# Shaping a minibinder for Mediator subunit 31

A lysine stands at the edge of this site, its positive charge beside a patch of phenylalanines, methionines and other nonpolar side chains. It belongs to our target, Mediator of RNA polymerase II transcription subunit 31, a eukaryotic protein, shown here in a sequence that may cover only one domain.

Target sequence: MELPTDDIRFQIELEFIQCLASPSYLNHLAINRYFEDPVFLNYLTYLKYWKKPEYAKYINYPHALTFLDLLDDEKFRQMIAHDSFRDMVHAQQGLHWLHFLNNRQKEGATPVDATME

Starting binder, a 93-residue minibinder: HREIRRLARRFLRLNAEFREIAAERYGEELAEVGGVDAIRERLEELPPNLAHELEFAVILQQQAARQAGDEELLEILEEMDEIADEILEIENQ

Predicted structure:
């Protein structure tokens, strides 16, 4: 069995992707101008392979992948720099995920954890 | 106040068109993207930063419409985005 510690790249990417579930972290990236760096934007595109089921199963914050997709939108990247927008996104995560979880519970699927920050 | 309510009602009429088309073509899950119905219930109170709530809803809906490749839905969403921009401009006065 290959241990996760033998794939440092895998662990670094997983930790980074899970940080994307945090509107505060997205706000940090925006304020520090990471979204102005085309190399960084290409890296976000590269990370989309984690949407495949064999990788997605390791992600503890499933809305992280939703935020990864939202970062394609330039307006979202610009707006998340504003504290009021950050706070609104944080509040809306609770409402949005609650509906998603209810649907998955009715279908017998493993619920997505709705604990949000 | 009165202008923001007028714009929000127009936004909701466009969202109803979006929902009808989306539900017919792709099902109710896509039609419900963005949670705009919850905003309708709160319009009488005019929540602070209404423009940000509407913009986030449109962003989510645009992502879903792009994934579907549906240009008609994207045209509706562009008009909704312009309305949200107008509301933001008024809120900043």
């Amino acid at each position: 069995m290959e241990l996760p510690t033998d794939d440092i790249r895998f662990q670094i990417e997983l930790e980074f992707i899970q940080c994307l579930a945090s509107p505060s972290y997205l706000n940090h990236l925006a304020i520090n101008r990471y979204f102005e760096d085309p190399v960084f934007l290409n890296y976000l595109t590269y990370l989309k392979y984690w949407k495949k089921p064999e990788y997605a199963k390791y992600i503890n914050y499933p809305h992280a992948l939703t935020f990864l997709d939202l970062l394609d939108d330039e307006k979202f990247r610009q707006m998340i720099a504003h504290d009021s927008f950050r706070d609104m996104v944080h509040a809306q995560q609770g409402l949005h995920w609650l509906h998603f979880l209810n649907n998955r519970q009715k279908e017998g699927a493993t619920p997505v954890d709705a604990t949000m920050e | 106040h009165r202008e923001i309510r007028r714009l929000a009602r127009r936004f909701l009429r466009l969202n109803a068109e979006f929902r009808e088309i989306a539900a017919e073509r792709y099902g109710e899950e896509l039609a419900e993207v963005g949670g705009v119905d919850a905003i309708r219930e709160r319009l009488e109170e005019l929540p602070p930063n209404l423009a940000h709530e509407l913009e986030f809803a449109v962003i989510l809906q645009q992502q879903a419409a792009r994934q579907a490749g549906d240009e008609e839905l994207l045209e509706i969403l562009e008009e909704m985005d312009e309305i949200a921009d107008e509301i933001l401009e008024i809120e900043n006065q």

All structures and binding effects described here are predicted by computation, not measured in a laboratory.

The binder initially lays helix 4 across the nonpolar patch. Its Glu55, along with Asp81 and Asp85 on helix 5, forms salt bridges with that lysine, target Lys75. Each design is made from, and compared with, the best sequence so far, called the parent sequence. Substitutions are always in the binder.

## 1. Positions 55 and 66

This design changes glutamate 55 to arginine and arginine 66 to methionine, both on helix 4. Glu55 pairs with target Lys75 and rests against Met79, while Arg66 pairs with target Asp73. According to the structural model, the substitutions decrease binding.

No reliable bound arrangement emerges. One substitution puts a positive charge near a lysine and the other removes an aspartate's partner, so either could be responsible.

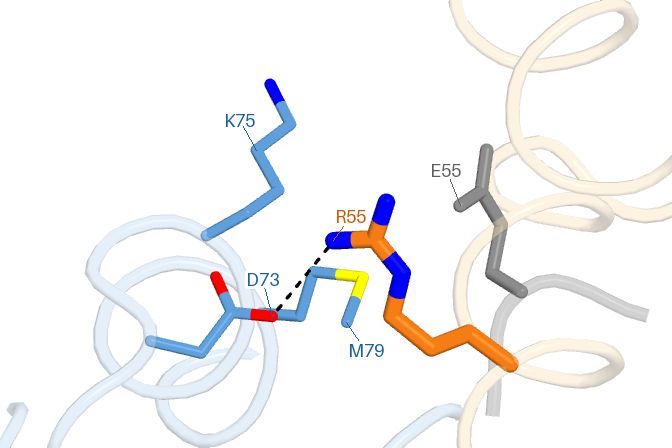
Glutamate 55 to arginine near target Asp73, Lys75 and Met79, with the old side chain gray, the new one orange and target residues blue. Each close-up shows one of several predicted models, with close polar atoms joined by dashes; a bond that most other predictions lack is treated as absent in the text.

## 2. Positions 49 and 53

Here asparagine 49 goes to lysine and glutamate 53 to alanine. Asn49, in a loop, grazes target Ser84, and Glu53, on helix 4, grazes target Met88 and Gln92. With both introduced, the predicted verdict is impaired binding.

The model cannot place this binder with confidence. Such light contacts do not readily explain the loss, though the binder's net charge does become more positive.

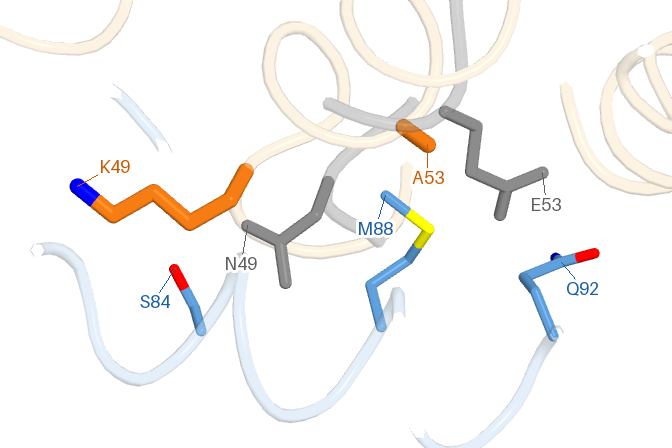
Asparagine 49 to lysine and glutamate 53 to alanine, with target Ser84, Met88 and Gln92.

## 3. Position 56

The substitution is phenylalanine 56 to valine. Phe56 projects from helix 4 into the nonpolar patch, against target Phe76, Phe85, Met88 and Val89. The design is expected to come out behind the parent sequence.

Its placement is uncertain. Valine is short and branches at the beta carbon, next to the backbone, so it probably reaches the patch poorly and suits the helix less well.

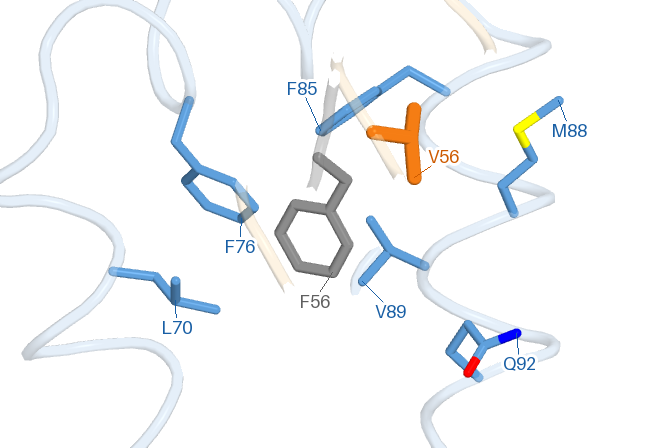
Phenylalanine 56 to valine, with target Phe76, Phe85, Met88 and Val89.

## 4. Position 56

Next comes phenylalanine 56 to isoleucine, replacing the same ring in the same patch. Relative to the parent sequence, predicted binding deteriorates.

Again there is no dependable model of the complex. Isoleucine is larger than valine but shares its beta branch, suggesting that shape matters here as well as nonpolar character.

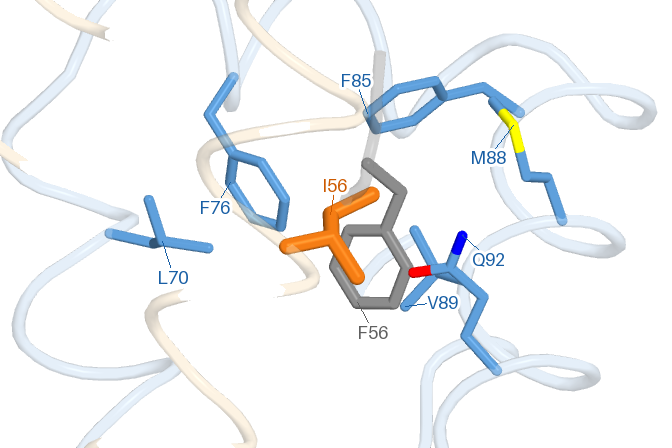
Phenylalanine 56 to isoleucine, with target Phe76, Phe85, Met88 and Val89.

## 5. Positions 59 and 62

This design combines isoleucine 59 to valine with glutamine 62 to valine, both on helix 4. Ile59 leans on target Phe76, and Gln62 just brushes target Asp73. The pair is worth a look because it impairs modelled binding.

The binder finds no convincing position. Lost packing at 59 or a nonpolar group beside the aspartate could each contribute.

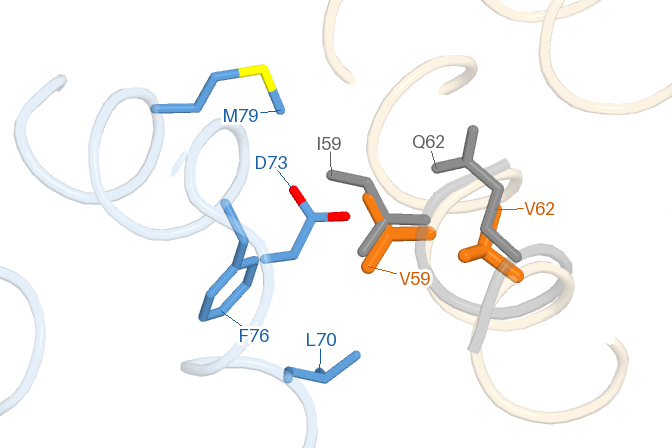
Isoleucine 59 to valine and glutamine 62 to valine, overlaid on the parent's pose near target Asp73 and Phe76.

## 6. Position 59

Now isoleucine 59 to valine is made alone, shortening the side chain that meets target Phe76. According to the structural model, this decreases binding.

The placement is again unreliable, so this substitution is enough to do harm without the one at 62. Valine has just one carbon fewer, which suggests a close fit against the target's ring.

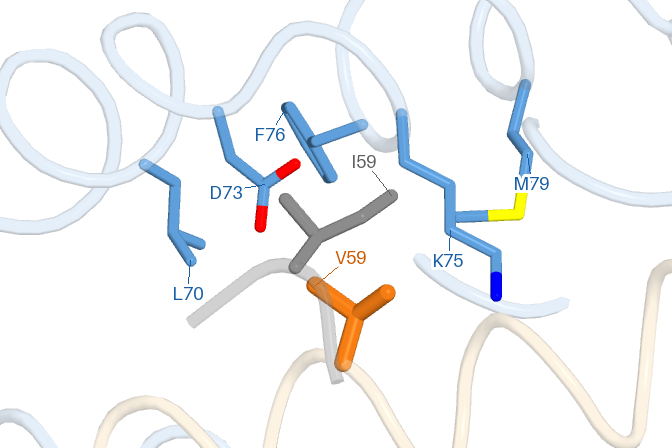
Isoleucine 59 to valine, with target Leu70, Lys75, Phe76 and Met79.

## 7. Position 81

The substitution is aspartate 81 to glutamine, on helix 5, where Asp81 forms a salt bridge with target Lys75. The predicted verdict is improved binding, and this design becomes the parent sequence.

Gln81 only skims the lysine, but the binder shifts and its Leu88 settles against target Met79. With binder Glu55 and Asp85 already serving Lys75, another acid may be surplus, and a neutral amide may allow a better seating.

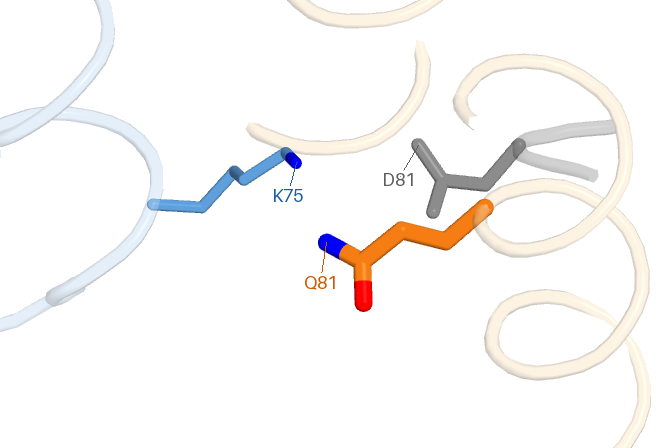
Aspartate 81 to glutamine, beside target Lys75.

## 8. Positions 34 and 63

Here glycine 34 goes to tryptophan and glutamine 63 to tyrosine. Gly34 lies in a loop with no lasting target contact, while Gln63, on helix 4, rests on target Leu70. The design is expected to finish far behind the parent sequence.

No trustworthy complex results. Tyrosine may crowd the interface, or tryptophan may strain a loop that needs glycine's flexibility; the effects cannot be separated.

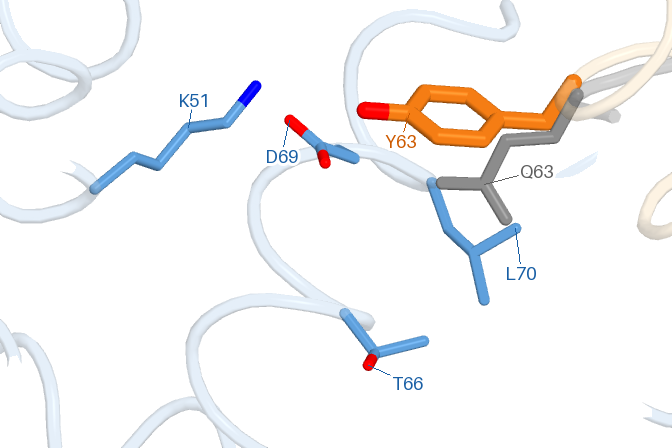
Glutamine 63 to tyrosine, overlaid on the parent's pose near target Thr66, Asp69 and Leu70.

## 9. Position 88

This design changes leucine 88 to phenylalanine on helix 5, where the binder's leucine touches target Met79. Relative to the parent sequence, computed binding deteriorates sharply.

The model cannot settle on a bound position. Aromatic rings often pack well with methionine, but this one may be too broad for the space leucine occupies.

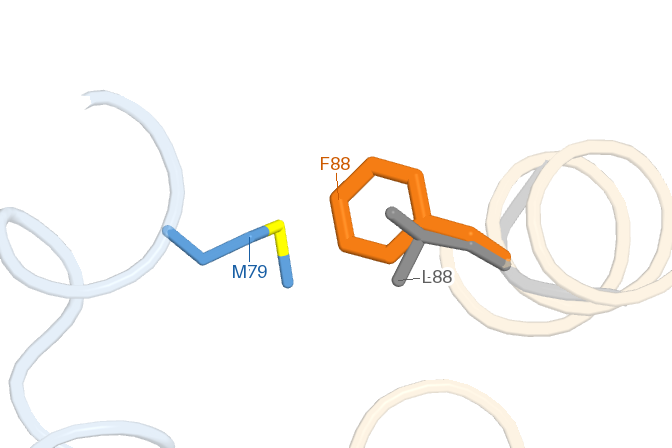
Leucine 88 to phenylalanine, overlaid on the parent's pose beside target Met79.

## 10. Positions 29 and 56

The substitutions are glutamate 29 to glycine and phenylalanine 56 to leucine. Glu29, on helix 2, has no consistent target contact, and Phe56 now lies against target Phe76, Phe85, Met88, Val89 and Gln92. The pair deserves attention because it greatly improves predicted binding, and both substitutions enter the parent sequence.

Leu56 gives up target Phe76 but keeps the others, and Gly29 lightly touches target Phe100. Binder His52 and Glu53 gain packing against target Met88. Leucine branches farther from the backbone than valine or isoleucine and is smaller than phenylalanine, so it may reach the patch while letting the helix sit closer. Removing Glu29 could also help, so neither substitution can claim the gain alone.

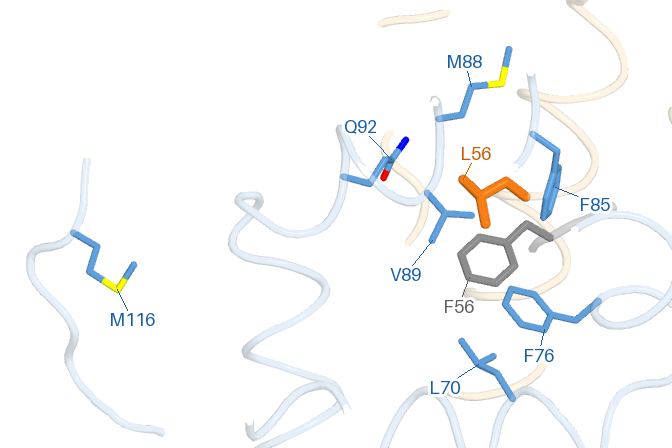
Phenylalanine 56 to leucine, with target Phe76, Phe85, Met88, Val89 and Gln92.

## 11. Position 52

Next is histidine 52 to asparagine, on helix 4. His52 hydrogen-bonds to target Ser84 and nestles among Met79, His82, Phe85 and Met88. According to the structural model, the substitution greatly decreases binding.

Asn52 keeps the hydrogen bond and the contact with target Phe85, but loses Met79, His82 and Met88. In this parent sequence, the smaller amide seems unable to replace the ring's packing.

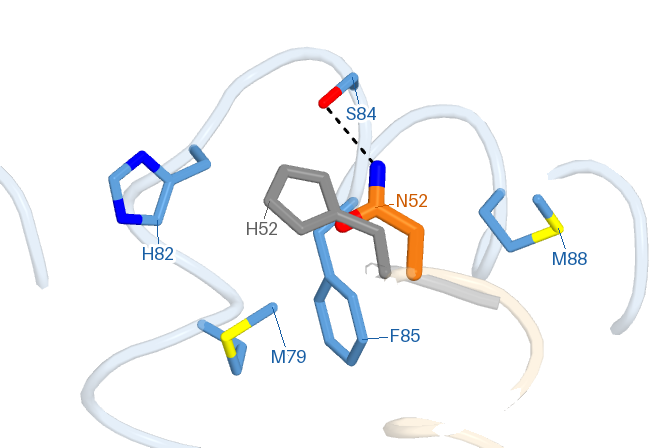
Histidine 52 to asparagine, with target Met79, His82, Ser84, Phe85 and Met88.

## 12. Positions 32 and 63

This design changes glutamate 32 to glutamine and glutamine 63 to arginine. Glu32, on helix 2, grazes target His96, and Gln63 sits against target Leu70. The predicted verdict is severe impairment.

The complex cannot be modelled reliably. Arginine, like tyrosine, may be too large at 63, but both come with a second substitution, so this remains tentative.

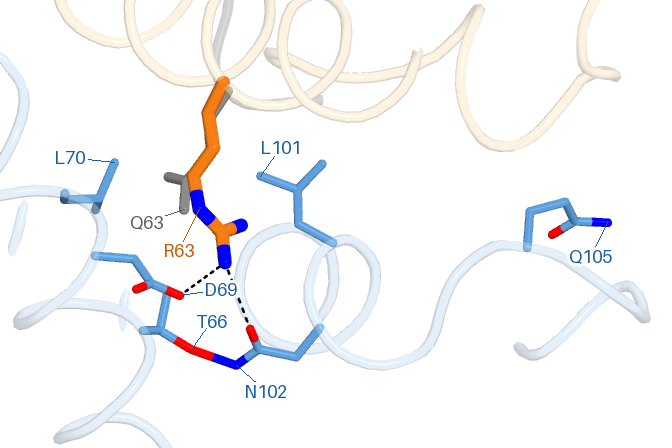
Glutamine 63 to arginine, near target Thr66, Asp69, Leu70 and Leu101.

## 13. Position 59

The substitution is isoleucine 59 to leucine. Ile59 now fits against target Lys75, Phe76 and Phe85. The design is expected to fall far behind the parent sequence.

No convincing bound arrangement appears. Valine keeps isoleucine's branch point and leucine keeps its size, yet both lose, suggesting that this spot needs the two together.

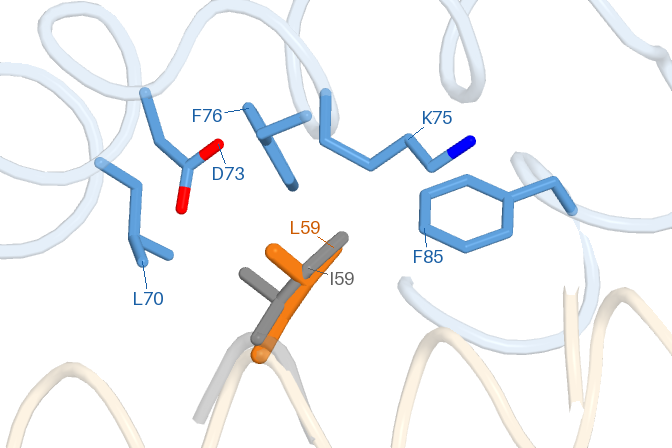
Isoleucine 59 to leucine, overlaid on the parent's pose with target Lys75, Phe76 and Phe85.

## 14. Position 62

Here glutamine 62 goes to arginine, where the glutamine makes only glancing contact with target Asp73. Relative to the parent sequence, predicted binding improves, and Arg62 is carried forward.

The arginine forms a salt bridge with Asp73, joining binder Arg66 one helical turn away. Its length and positive charge probably turn a marginal contact into a useful one.

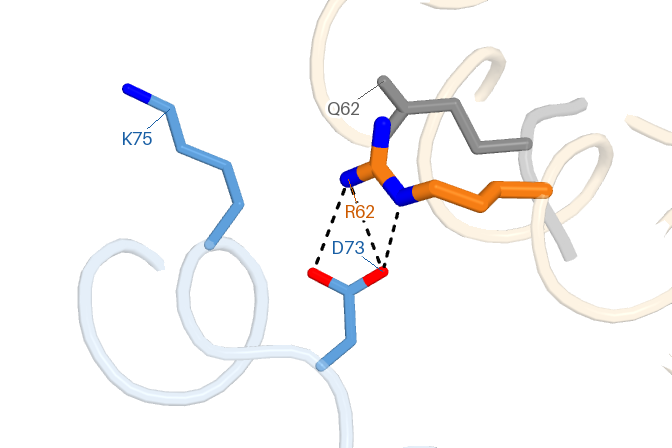
Glutamine 62 to arginine, with target Asp73 and Lys75.

## 15. Position 26

This design changes tyrosine 26 to glutamine on helix 1, where Tyr26 makes no sustained contact with the target. It is worth a look because it strongly impairs modelled binding.

Gln26 makes none either, but the binder shifts. Its His52 loses target Met79, its Leu56 loses target Val89, and its Gln63 loses target Asp69. The tyrosine may support the fold that positions helix 4.

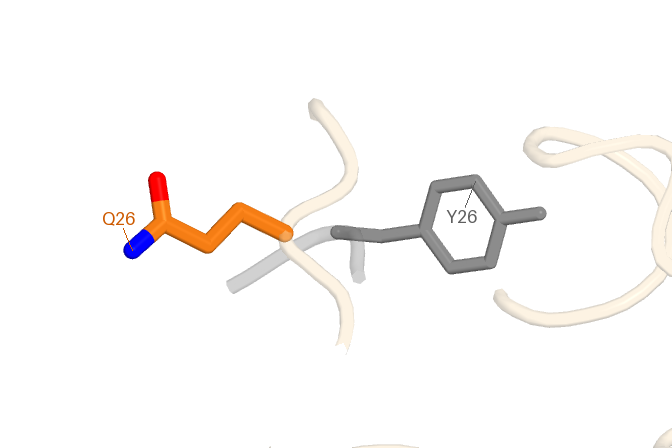
Tyrosine 26 to glutamine, with the old binder overlaid on the new pose and no target residue near enough to draw.

## 16. Positions 55 and 85

The substitutions are glutamate 55 to aspartate and aspartate 85 to glutamate. Both original residues form salt bridges with target Lys75, and Glu55 also touches target Met79. According to the structural model, the exchange greatly decreases binding.

Glu85 keeps its bridge, whereas Asp55 keeps only the Met79 contact. Binder Leu88 also parts from Met79. Net charge is unchanged, so reach and geometry probably matter, though either substitution may contribute.

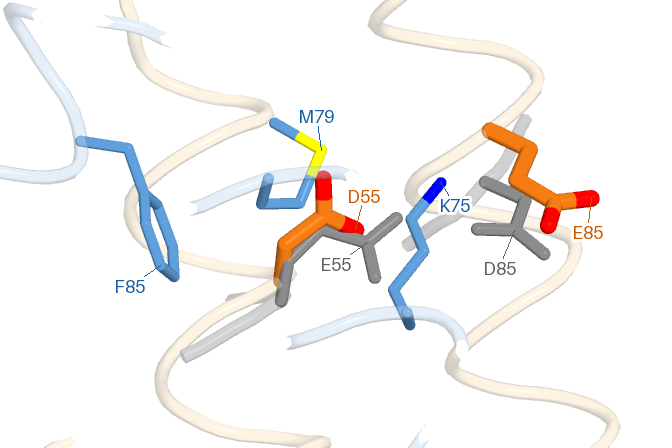
Glutamate 55 to aspartate and aspartate 85 to glutamate, with target Lys75, Met79 and Phe85.

## 17. Position 52

Histidine 52 to asparagine returns, now in a parent sequence carrying Arg62. His52 still hydrogen-bonds to target Ser84 and touches Met79, His82, Phe85 and Met88. The predicted verdict is essentially no change, and the parent sequence stays.

Asn52 holds target Ser84 and Phe85, and this time Met88 too. That contact, or the added salt bridge at 62, may cushion the loss of the ring. A substitution's effect can depend on the sequence around it.

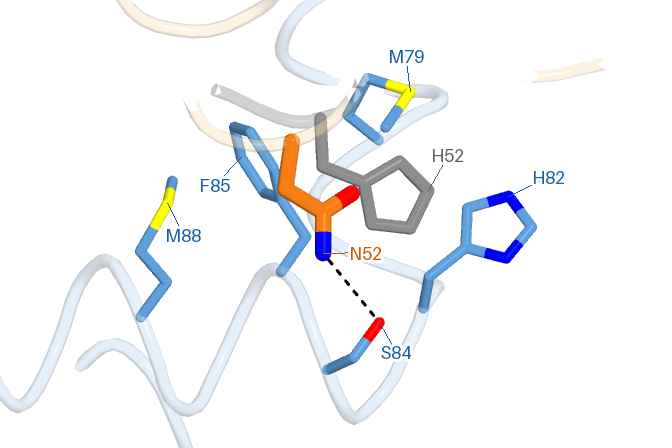
Histidine 52 to asparagine, with target Met79, His82, Ser84, Phe85 and Met88.

## 18. Positions 49 and 53

This design changes asparagine 49 to arginine and glutamate 53 to phenylalanine. Asn49 brushes target Ser84 and Met88, and Glu53 lies against Met88. It is expected to come out far behind the parent sequence.

Arg49 packs against and hydrogen-bonds to target Ser84, while Phe53 retains Met88, so the contacts do not explain the loss. As in design 2, a positive charge arrives at 49 and a negative one leaves 53, which may be unfavorable.

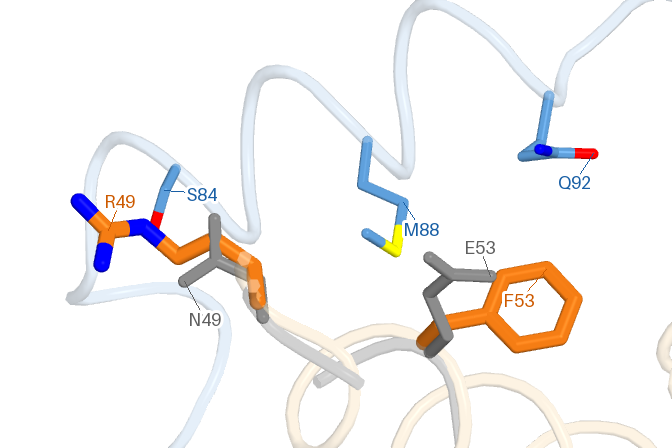
Asparagine 49 to arginine and glutamate 53 to phenylalanine, with target Ser84, Met88 and Gln92.

## What this target wants from a binder

The best sequence is design 14, which carries Gly29, Leu56, Arg62 and Gln81. It is predicted to bind far better than the starting binder, with a confidently modelled interface.

Final sequence: HREIRRLARRFLRLNAEFREIAAERYGEGLAEVGGVDAIRERLEELPPNLAHELELAVILQRQAARQAGDEELLEILEEMQEIADEILEIENQ

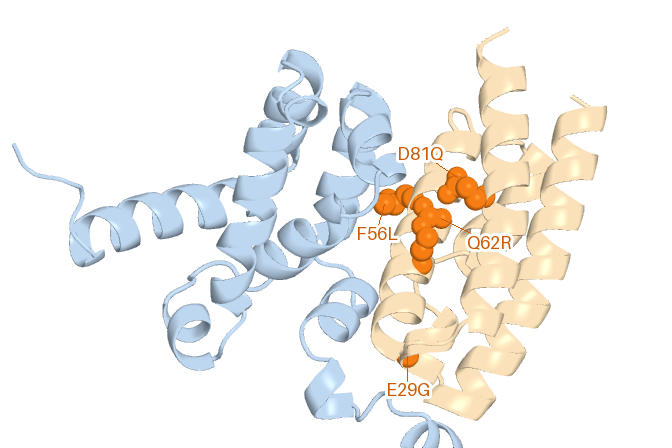
The final complex, with the target pale blue, the binder pale orange and side chains that differ from the start as orange spheres.

The predictions favor a closely fitted nonpolar center on helix 4. Binder Ile59 meets target Phe76 and Phe85, and Leu56, which arrives together with Gly29, meets target Phe85, Met88 and Val89. Leu60, never varied, touches target Leu70 and Trp97, while Leu88 on helix 5 covers target Met79. At binder position 52, histidine offers packing and a hydrogen bond to target Ser84, and asparagine matches it in only one background.

Around that center, the predictions favor complementary charges: arginines at binder 62 and 66 for target Asp73, and Glu55 and Asp85 for target Lys75, with neutral glutamine at 81. Binder Gln63 hydrogen-bonds to the backbone of target Leu70, and Gln67, also never varied, to target Arg104.

They disfavor beta-branched residues at binder 56, valine or leucine at 59, phenylalanine at 88 and glutamine in place of Tyr26. More tentatively, because the evidence comes from paired substitutions, they argue against bulky residues at 63, reversing or shortening the acid at 55, and adding a positive charge at 49 while removing Glu53.